# Substitution rounds on a minibinder against a GNAT family N-acetyltransferase

The target is a GNAT family N-acetyltransferase from Actinomycetes.

Target sequence: MRELRPQLASEQEFVQQVDRRQRPAGYRLIASMGEESAPALAVAGFRVGENLAWGHHLYIDDLSTVASARQQGHARALLNWLHDEADRLGCRQVHLDSGVGTNRTSAHRLYLNSGYHISSHHFSRGL

Starting binder sequence: SDDDDVTVVKNAKGNKIRIRDLFSEKYQKRIAKAVLKKWLEQGGKGDFSEFLARERERVIREALKQ

This is the structural model for those sequences.
């Protein structure tokens, strides 16, 4: 019971953050549902951008599937939707970053099988 | 039922997957229209922009809820 309450508050904070702060800055959100129009089983957050290295591009900020719905094609369906949307918007490239580690193997396999390749290293620094 | 802001595809097993663009202009206009109607029915009191923001957050939360 206590764990569900923090999760509900965290879900509320996620929606508030995305809608009030990120959406005005160009963040877009898609969700996938099952056959019965149930609540979302997977989500993808993305934005369309412009820079000198990538030109006009689509960047996938977030892509996640609830544990019980994994391996049922949701993430692939969202990626295909994003590739079609990028094409519709005239994007030259689609980009994402994925963490490293063995727990990311399934996600990395999906990206490689979807035509992605490793193109750069991600560097970060705390402030 | 299928809305015009929903794409339907099938996975490898033939099961349907429905994809909704939650921040599309079309879907957001539909939300804003419904929220304006609700606000007027309640007397049109207060700051509409804040009412709209809260109601949009509620609608998005419900769309994402399991």
């Amino acid at each position: 019971m206590r764990e569900l309450r923090p999760q509900l508050a965290s879900e509320q904070e996620f929606v508030q953050q995305v809608d009030r702060r990120q959406r005005p800055a160009g963040y877009r959100l898609i969700a996938s549902m099952g056959e019965e129009s149930a609540p979302a089983l997977a989500v993808a957050g993305f934005r369309v951008g412009e820079n000198l290295a990538w030109g006009h591009h689509l960047y996938i900020d977030d892509l996640s599937t609830v544990a019980s719905a994994r391996q049922q094609g949701h993430a692939r369906a969202l990626l295909n939707w994003l590739h079609d949307e990028a094409d519709r918007l005239g994007c030259r490239q689609v980009h994402l970053d994925s963490g490293v580690g063995t727990n990311r193997t399934s996600a990395h396999r999906l990206y490689l099988n979807s035509g992605y390749h490793i193109s750069s290293h991600h560097f970060s620094r705390g402030l | 039922s299928d809305d015009d802001d929903v794409t339907v595809v099938k996975n490898a097993k033939g099961n349907k997957i429905r994809i909704r663009d939650l921040f599309s202009e079309k879907y957001q206009k539909r939300i804003a229209k419904a929220v304006l109607k609700k606000w007027l029915e309640q007397g049109g009191k207060g700051d509409f922009s804040e009412f709209l923001a809260r109601e949009r957050e509620r609608v998005i939360r419900e769309a994402l809820k399991q």

Every structure and every binding outcome in this document is computational, a prediction and not a measurement, and whether any of these designs really binds is unknown.

## 1. Asp21, Phe23, Arg56 and Glu57

The first round combines aspartate 21 to tryptophan, phenylalanine 23 to tyrosine, arginine 56 to glutamate and glutamate 57 to asparagine. The modelled interface probably deteriorates, so the parent sequence stays as it is. In the binder's second strand, Asp21 forms a salt bridge with the target's Arg28; Trp21 gives that up for broader contact, including the target's Phe46. Tyr23, in the following loop, keeps only slight contact with the target's Asp19 and Leu29, whereas Phe23 sits among Val18, Tyr27 and Leu29. On the second helix, the salt bridges from Arg56 to the target's Asp19 and from Glu57 to its Arg20 disappear. Losing the negative charge opposite Arg28 may contribute, but the four effects cannot be separated.

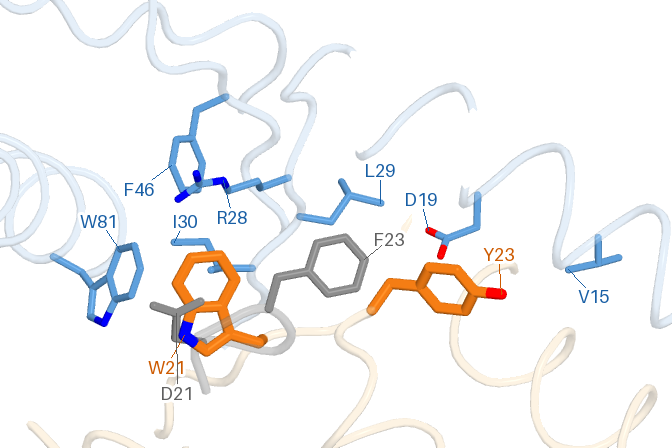
Aspartate 21 to tryptophan and phenylalanine 23 to tyrosine, with old side chains gray, new ones orange and target residues including Arg28, Leu29, Ile30 and Trp81 blue. In every panel, a dashed line is a polar contact in that particular model; the text follows the consensus of the predictions, so the two can differ.

## 2. Ile17 and Ile19

This round pairs isoleucine 17 to leucine with isoleucine 19 to glutamine, both in the second strand. Together they are predicted to be strongly damaging, and neither is kept. In the parent sequence, Ile17 lies against the target's Gly73, His74 and Ala77, while Ile19 meets Ile30, Ala77, Leu78 and Trp81. With the substitutions, the model no longer settles on a reliable arrangement, so no new contacts can be read. Polar glutamine is probably a poor match for the largely nonpolar surroundings of position 19, though leucine 17 may also contribute.

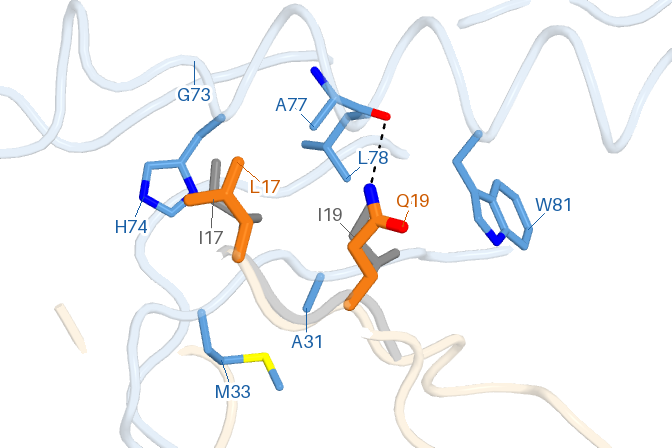
Isoleucine 17 to leucine and isoleucine 19 to glutamine, near the target's His74, Ala77, Leu78 and Trp81.

## 3. Asn11, Arg18 and Arg56

Asparagine 11 becomes threonine, arginine 18 becomes glutamate and arginine 56 becomes methionine. Predicted binding is greatly reduced, and the parent sequence is retained. Asn11, in the first strand, hydrogen-bonds to the backbone of the target's Gln72. Arg18 pairs backbone to backbone with Met33, and its side chain reaches the backbone of Gly34 and Glu35. Arg56 forms a salt bridge with the target's Asp19. None of this can be traced afterwards, because the complex is not placed with confidence. A negative charge at position 18, close to the target's Glu35, is a plausible source of repulsion.

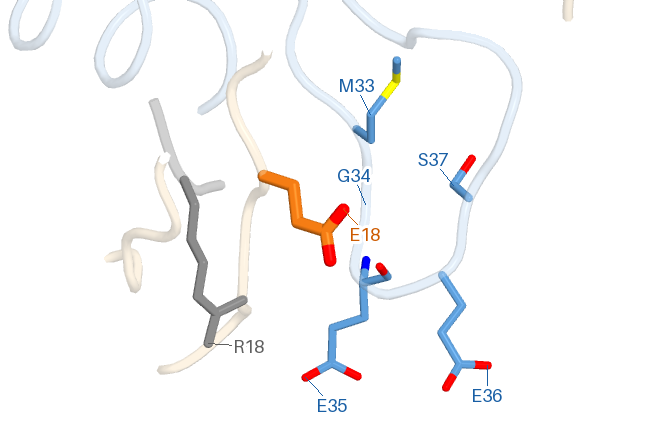
Arginine 18 to glutamate, near the target's Met33, Gly34, Glu35 and Glu36.

## 4. Arg20, Ile31 and Ala34

Here arginine 20 becomes threonine, isoleucine 31 becomes phenylalanine and alanine 34 becomes leucine. The modelled interface improves, and all three substitutions carry forward into a new parent sequence. Thr20, in the second strand, preserves the backbone pairing with the target's Ala31. On the first helix, Phe31 has no steady target contact, just like the isoleucine before it, and Leu34 gains only a light touch on the target's Glu36. The binder also shifts, and Asp21 loses its contact with the target's Trp81. These modest changes do not explain the gain or show which substitution matters.

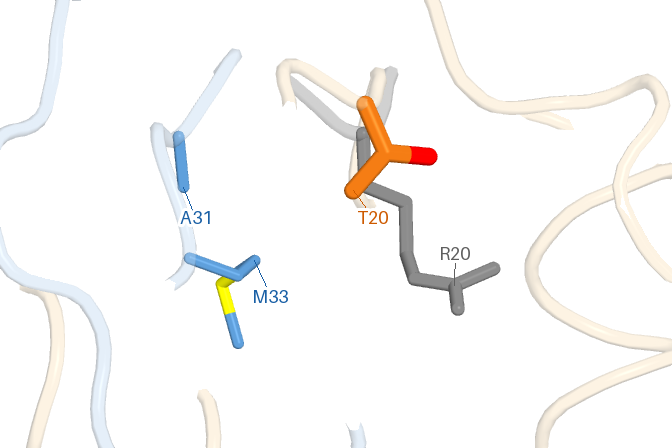
Arginine 20 to threonine, near the target's Ala31 and Met33.

## 5. Ile17, Asp21, Leu22 and Gln66

Isoleucine 17 to arginine, aspartate 21 to glutamine, leucine 22 to methionine and glutamine 66 to asparagine are tried together. The combination is predicted to be highly deleterious and is dropped. In the parent sequence, Ile17 rests on the target's Gly73, His74 and Ala77; Asp21 pairs with Arg28; Leu22 pairs through its backbone with Leu29; and Gln66, near the C-terminus, hydrogen-bonds to the backbone of Ala40. The new complex has no dependable geometry. Glutamine 21 cannot supply the negative charge that Arg28 meets in aspartate, which may be part of the problem.

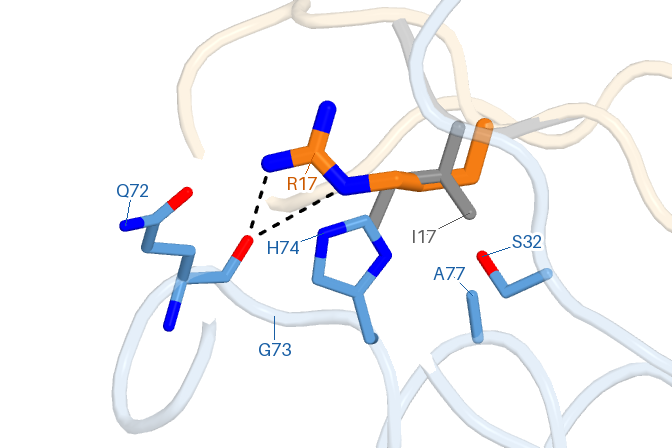
Isoleucine 17 to arginine, near the target's Ser32, Gln72, His74 and Ala77.

## 6. Arg18, Thr20, Phe23 and Leu34

The substitutions are arginine 18 to aspartate, threonine 20 to serine, phenylalanine 23 to valine and leucine 34 to glutamate. Predicted binding is severely reduced, leaving the parent sequence unchanged. Position 18 pairs with the backbone of the target's Met33, position 20 with that of Ala31, and Phe23 contacts Val18, Arg23, Tyr27, Arg28 and Leu29. Leu34 lightly touches the target's Glu36. The model offers no trustworthy replacement for this arrangement. Two new acidic residues near the target's acidic Glu35 and Glu36 may be unfavorable, while valine offers less surface than phenylalanine at position 23.

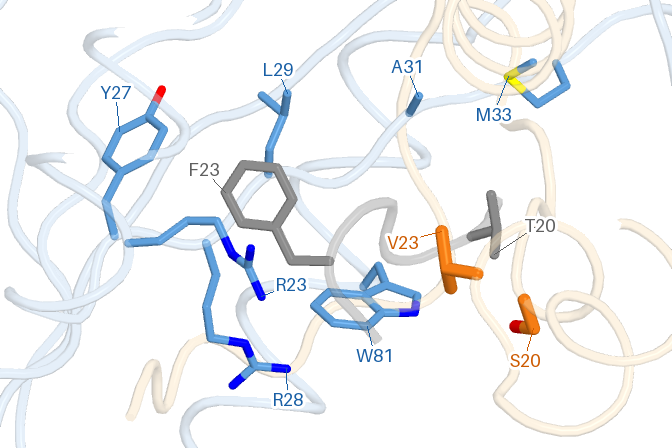
Threonine 20 to serine and phenylalanine 23 to valine, laid onto the earlier design's pose near the target's Tyr27, Leu29 and Ala31.

## 7. Ile19, Asp21, Arg56 and Ala63

Isoleucine 19 becomes arginine, aspartate 21 becomes isoleucine, arginine 56 becomes lysine and alanine 63 becomes lysine. The modelled interface deteriorates sharply, and the parent sequence remains in place. Ile19 has nonpolar neighbors in the target's Ile30, Ala77 and Leu78, beside Trp81. Asp21 pairs with the target's Arg28, Arg56 with Asp19, and Ala63 lies lightly against Ala40 and Val43. After the changes, the binder's placement is too uncertain to interpret. Putting charge at position 19 while removing it from position 21 likely mismatches both sites, but the round does not isolate either effect.

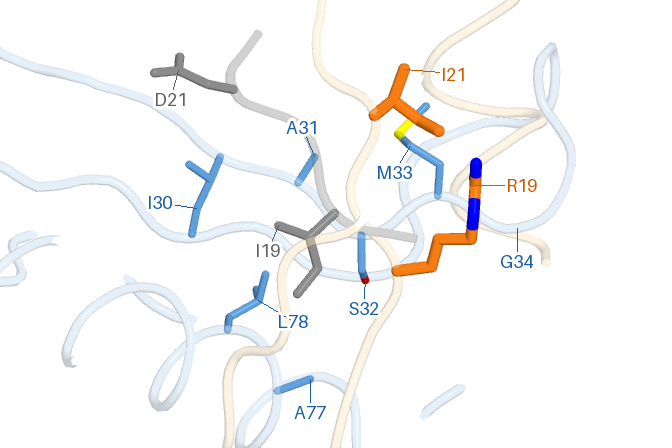
Isoleucine 19 to arginine and aspartate 21 to isoleucine, laid onto the earlier design's pose near the target's Ile30, Ala77 and Leu78.

## 8. Leu22, Glu57 and Ala63

This round changes leucine 22 to glutamine, glutamate 57 to arginine and alanine 63 to valine. Together they are predicted to be strongly damaging, so none is adopted. Gln22 keeps the backbone pairing with the target's Leu29 and still touches its neighbors. Arg57 loses the contact that Glu57 makes with the target's Val15, whereas Val63 gains contact with Leu29 and Val43. The binder shifts, Phe23 leaves the target's Tyr27, and Arg56 loses its salt bridge with Asp19. Polar glutamine may suit the nonpolar part of this site less well, but the contacts do not identify a single cause.

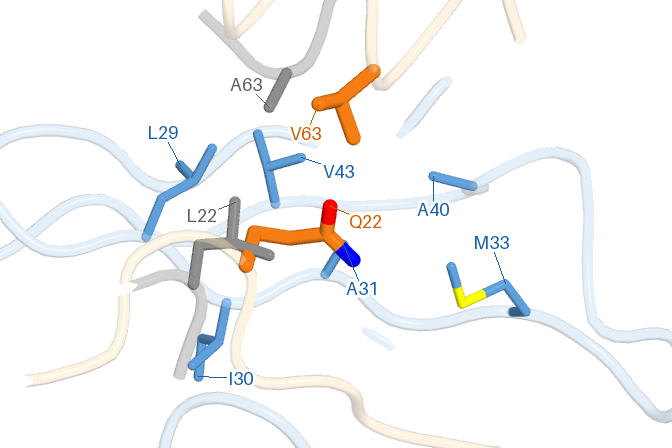
Leucine 22 to glutamine and alanine 63 to valine, near the target's Leu29, Ile30, Ala40 and Val43.

## 9. Ser1, Glu57 and Ala63

Serine 1 to aspartate and glutamate 57 to leucine join alanine 63 to valine. Predicted binding is reduced, and the parent sequence is kept. Residue 1 has no steady target contact before or after. Leu57 exchanges the target's Val15 for Phe14, and Val63 rests on Val43, where alanine has only light contact with Ala40 and Val43. Arg18 also gains contact with the target's Glu36. Nothing in these largely preserved or added contacts explains the decline.

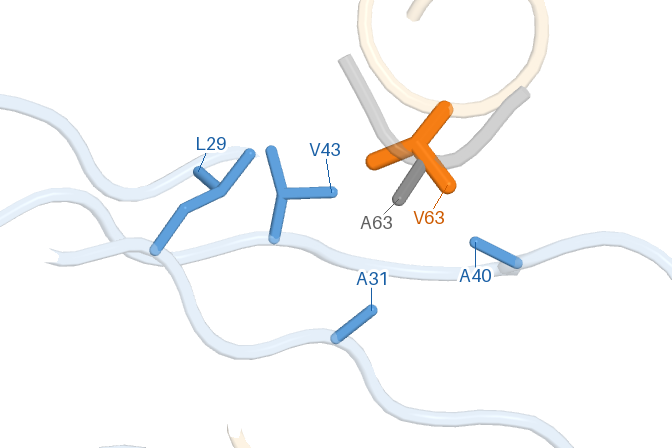
Alanine 63 to valine, near the target's Leu29, Ala31, Ala40 and Val43.

## 10. Thr7, Ile17 and Phe23

Threonine 7 becomes alanine, isoleucine 17 becomes threonine and phenylalanine 23 becomes leucine. The set is predicted to be severely deleterious and goes no further. Ala7 retains only a slight touch on the target's Trp81. Thr17 leaves Gly73, His74 and Ala77 for Ser32, and Leu23 loses the target's Val18 and Arg23 side-chain contacts, although its backbone now hydrogen-bonds to Arg23. Asn11 also loses its hydrogen bond to the backbone of Gln72 as the binder shifts. The smaller side chains probably fill these sites less completely, but their separate effects are unknown.

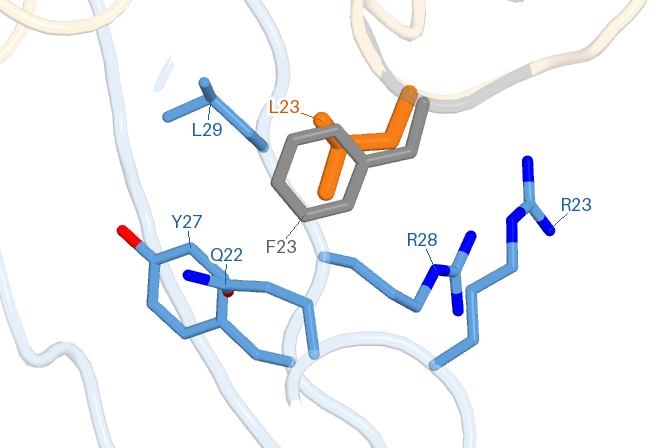
Phenylalanine 23 to leucine, with the old binder laid onto the new pose near the target's Arg23, Tyr27, Arg28 and Leu29.

## 11. Arg18 and Glu57

Arginine 18 to lysine is combined with glutamate 57 to phenylalanine. Predicted binding is improved, and both substitutions enter the new parent sequence. Lys18 preserves the positive charge and the backbone pairing with the target's Met33. On the second helix, Phe57 spans Glu11, Phe14 and Val15, where Glu57 touches only Val15. Thr7 gains a hydrogen bond to the target's Trp81, and Val59 pairs through its backbone with Ala40. Arg56 loses its salt bridge with Asp19, so that link is not essential to the predicted gain. The larger aromatic surface at position 57 may help, though lysine 18 changes alongside it.

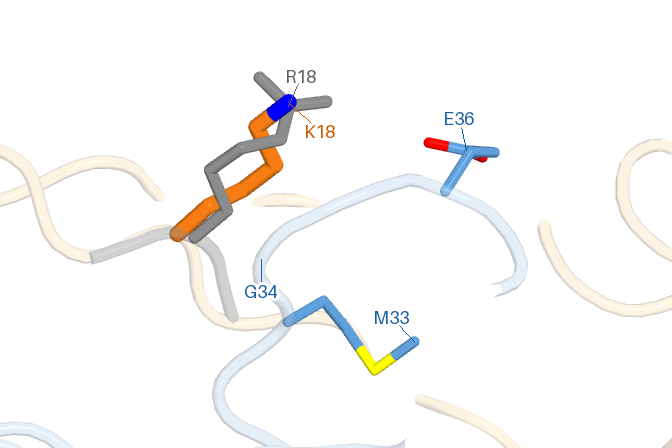
Arginine 18 to lysine, near the target's Met33, Gly34 and Glu36.

## 12. Tyr27, Glu50, Arg54 and Arg58

Tyrosine 27 to tryptophan, glutamate 50 to aspartate, arginine 54 to proline and arginine 58 to lysine form the next round. The modelled interface deteriorates greatly, and the parent sequence is unchanged. Tyr27 has slight contact with the target's Met33 and Glu36, Glu50 with Gln12, Arg54 with Leu8 and Arg58 with Pro39; all of these disappear. Thr7 also loses its hydrogen bond to the target's Trp81. Proline within the second helix probably disturbs that helix, although the other substitutions prevent a firm assignment.

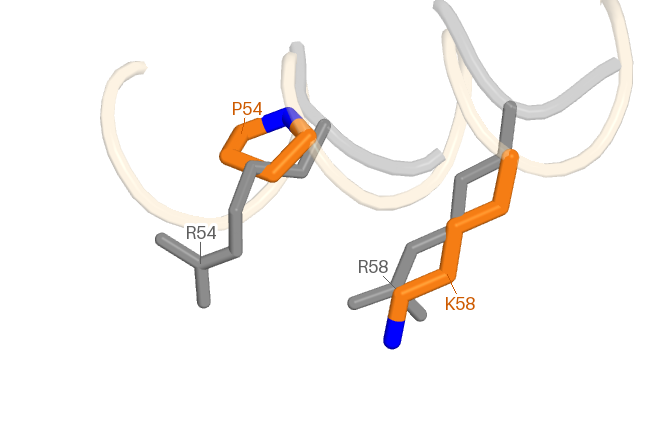
Arginine 54 to proline and arginine 58 to lysine, with the old binder laid onto the new pose and no target residue close enough to be drawn.

## 13. Ile17, Ile19, Leu22 and Glu62

Three nonpolar positions change together, with isoleucine 17 and isoleucine 19 both becoming leucine and leucine 22 becoming asparagine, while glutamate 62 becomes leucine. The combination is predicted to be highly damaging and is not retained. Ile17 and Ile19 share the target's Ala77, with His74 beside the former and Leu78 and Trp81 beside the latter. Leu22 pairs with Leu29, and Glu62 touches Val66. No settled pose emerges to show what replaces these contacts. Asparagine 22 is a likely polarity mismatch, but the role of the altered isoleucine shapes remains unresolved.

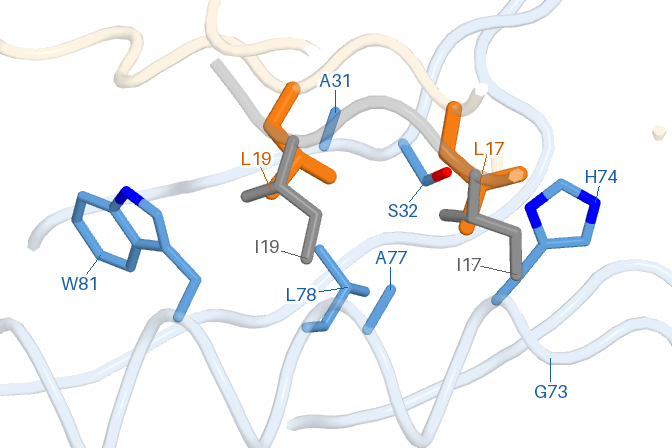
Isoleucine 17 to leucine and isoleucine 19 to leucine, near the target's His74, Ala77, Leu78 and Trp81.

## 14. Thr20 and Ala32

Threonine 20 becomes tyrosine and alanine 32 becomes arginine. The pair is predicted to be neutral, so the parent sequence continues without them. Tyr20 keeps the backbone pairing with the target's Ala31 and adds contact with Met33, Glu35 and Glu36. Arg32, on the first helix, has no steady target contact, like the alanine it replaces. Tyr27 gains a hydrogen bond to the backbone of Glu36. Why these added contacts bring no predicted gain is unclear.

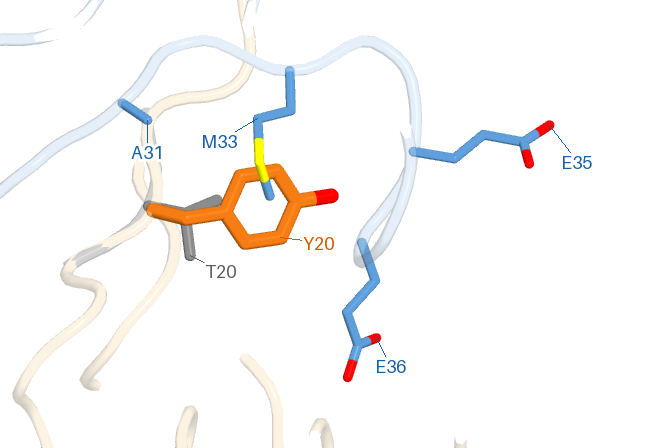
Threonine 20 to tyrosine, near the target's Ala31, Met33, Glu35 and Glu36.

## 15. Arg30, Arg54 and Arg61

Arginine 30 becomes glutamate, arginine 54 becomes histidine and arginine 61 becomes lysine. Predicted binding is drastically reduced, and the parent sequence stands. Arg30, on the first helix, forms a salt bridge with the target's Glu36; Glu30 has no steady contact. On the second helix, His54 gains a hydrogen bond to Glu11, but Lys61 loses the salt bridge that Arg61 makes with the same target residue. Arg56 regains its salt bridge with Asp19 without rescuing the design. Reversing the charge opposite Glu36 is a plausible contributor.

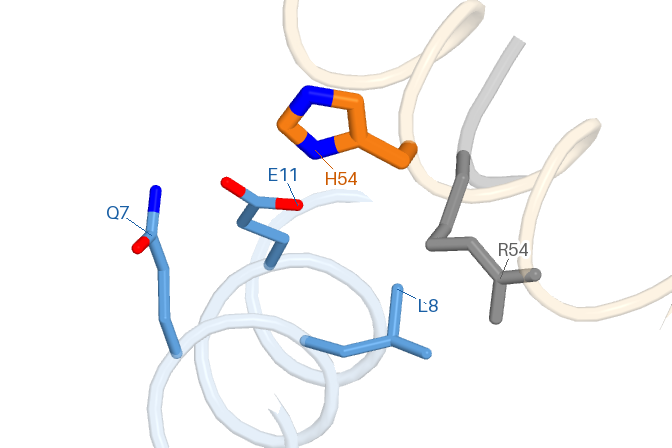
Arginine 54 to histidine, near the target's Gln7, Leu8 and Glu11.

## 16. Ile19, Leu40 and Val59

All three substitutions here shorten nonpolar side chains: isoleucine 19 to valine, leucine 40 to alanine and valine 59 to alanine. They are predicted to be strongly deleterious together, and none is carried forward. Val19 still reaches the target's Ile30, Ala77, Leu78 and Trp81. Position 40 has no steady target contact either way. Ala59 keeps its backbone pairing with Ala40 but loses Met33, while Asp21 leaves Ile30 and Ile60 leaves Leu29. Reduced nonpolar bulk may matter, but the surviving contacts do not account for so large a decline.

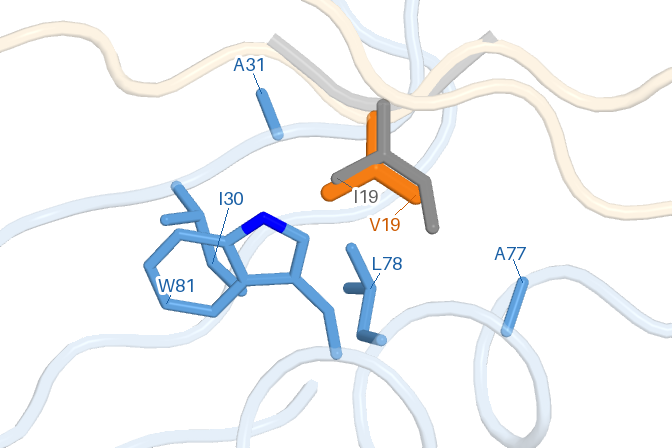
Isoleucine 19 to valine, near the target's Ile30, Ala77, Leu78 and Trp81.

## 17. Asn15, Thr20, Arg61 and Lys65

Asparagine 15 to glutamate, threonine 20 to tyrosine, arginine 61 to serine and lysine 65 to phenylalanine are combined. The modelled interface improves, and all four substitutions are carried into the new parent sequence. Tyr20 contacts the target's Met33, Glu35 and Glu36 and hydrogen-bonds to the backbone of Glu36. Phe65, late in the second helix, meets Phe14. Glu15 has no steady contact, and Ser61 gives up the salt bridge with Glu11. Added aromatic contact may outweigh that loss, but the round does not show which substitution is responsible.

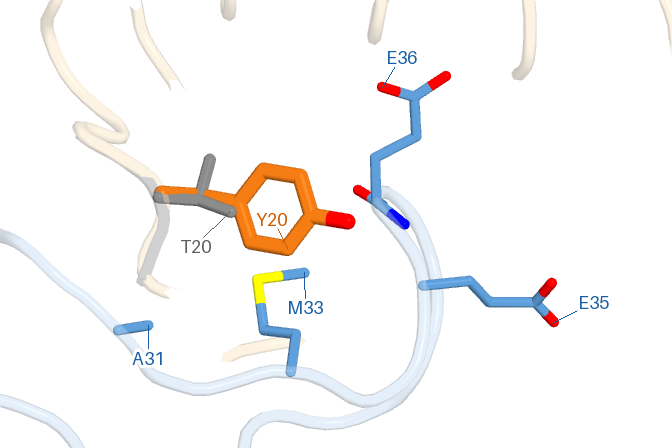
Threonine 20 to tyrosine, near the target's Ala31, Met33, Glu35 and Glu36.

## 18. Ala12, Glu41, Ser49 and Phe65

Alanine 12 becomes glutamate, glutamate 41 becomes alanine, serine 49 becomes aspartate and phenylalanine 65 becomes leucine. Predicted binding is essentially unchanged, and the parent sequence is kept. Positions 12, 41 and 49 have no steady target contact before or after. Leu65 loses the contact between Phe65 and the target's Phe14. That contact may therefore contribute little, unless another substitution offsets its loss.

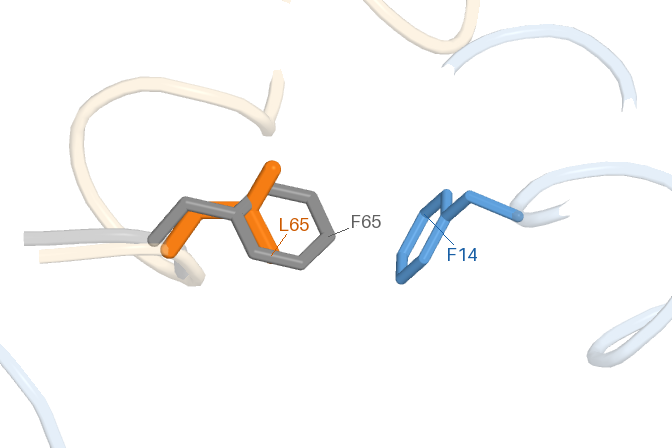
Phenylalanine 65 to leucine, near the target's Phe14.

## 19. Asp3, Asp5 and Ala32

Aspartate 3 to leucine, aspartate 5 to phenylalanine and alanine 32 to arginine make up this round. The substitutions are predicted to be tolerated, with no clear gain, so the parent sequence remains. Neither the N-terminal loop positions nor residue 32 makes steady target contact before or after. Leu22 loses its contact with the target's Ile30, but the overall prediction hardly moves. The lack of steady contacts at the three changed positions fits the neutral result.

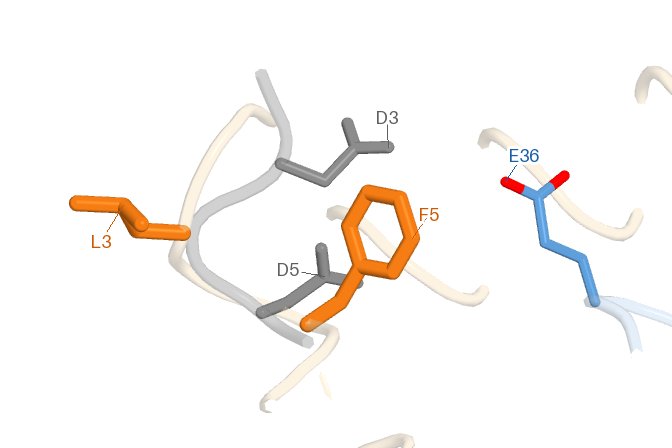
Aspartate 3 to leucine and aspartate 5 to phenylalanine, with the old binder laid onto the new pose near the target's Glu36.

## Final sequence

The best design is the parent sequence established in round 17. It is predicted to be far better than the starting design and carries Glu15, Lys18, Tyr20, Phe31, Leu34, Phe57, Ser61 and Phe65.

Final binder sequence: SDDDDVTVVKNAKGEKIKIYDLFSEKYQKRFAKLVLKKWLEQGGKGDFSEFLARERFRVISEALFQ

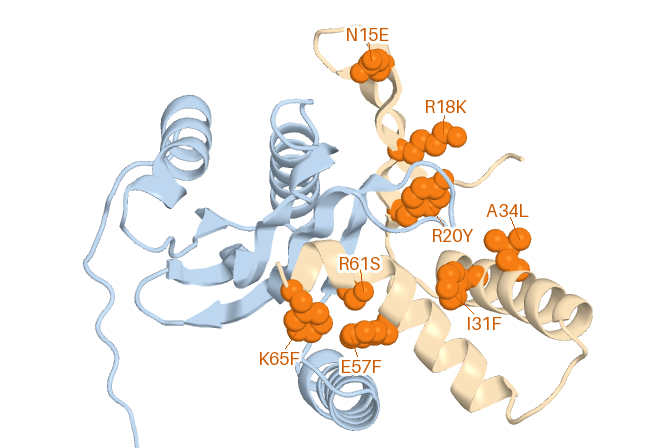
The whole final complex, with the target pale blue, the binder pale orange and side chains that differ from the start shown as orange spheres.

## What this target wants from a binder

The predictions favor a nonpolar second strand, with isoleucine at positions 17 and 19 against the target's His74, Ala77, Leu78 and Trp81. Every replacement tried there, even leucine or valine, falls in a strongly unfavorable round, but always with other changes. Leu22 and Phe23 likewise appear best kept beside Leu29 and Tyr27. Asp21 suits Arg28 through opposite charge; its tryptophan, glutamine and isoleucine replacements all accompany poorer predictions.

Near Glu35 and Glu36, the predictions favor lysine or arginine at position 18 and arginine at position 30, and caution against acids at 18, 30 and 34. Tyrosine at 20 can reach this edge, although its benefit depends on the round. On the second helix, phenylalanine at 57 is favored near Phe14 and Val15, while asparagine, arginine and leucine there accompany declines. Small Ala63 is the safer choice beside Ala40 and Val43, since lysine and valine both occur in poorer rounds. Phenylalanine at 65 looks optional.

The salt bridges from Arg56 to Asp19 and from Arg61 to Glu11 are each lost in an improving round, so neither appears indispensable. Proline inside the second helix is best avoided. Because most substitutions are tested in company, these are computed preferences, not proven rules for single residues.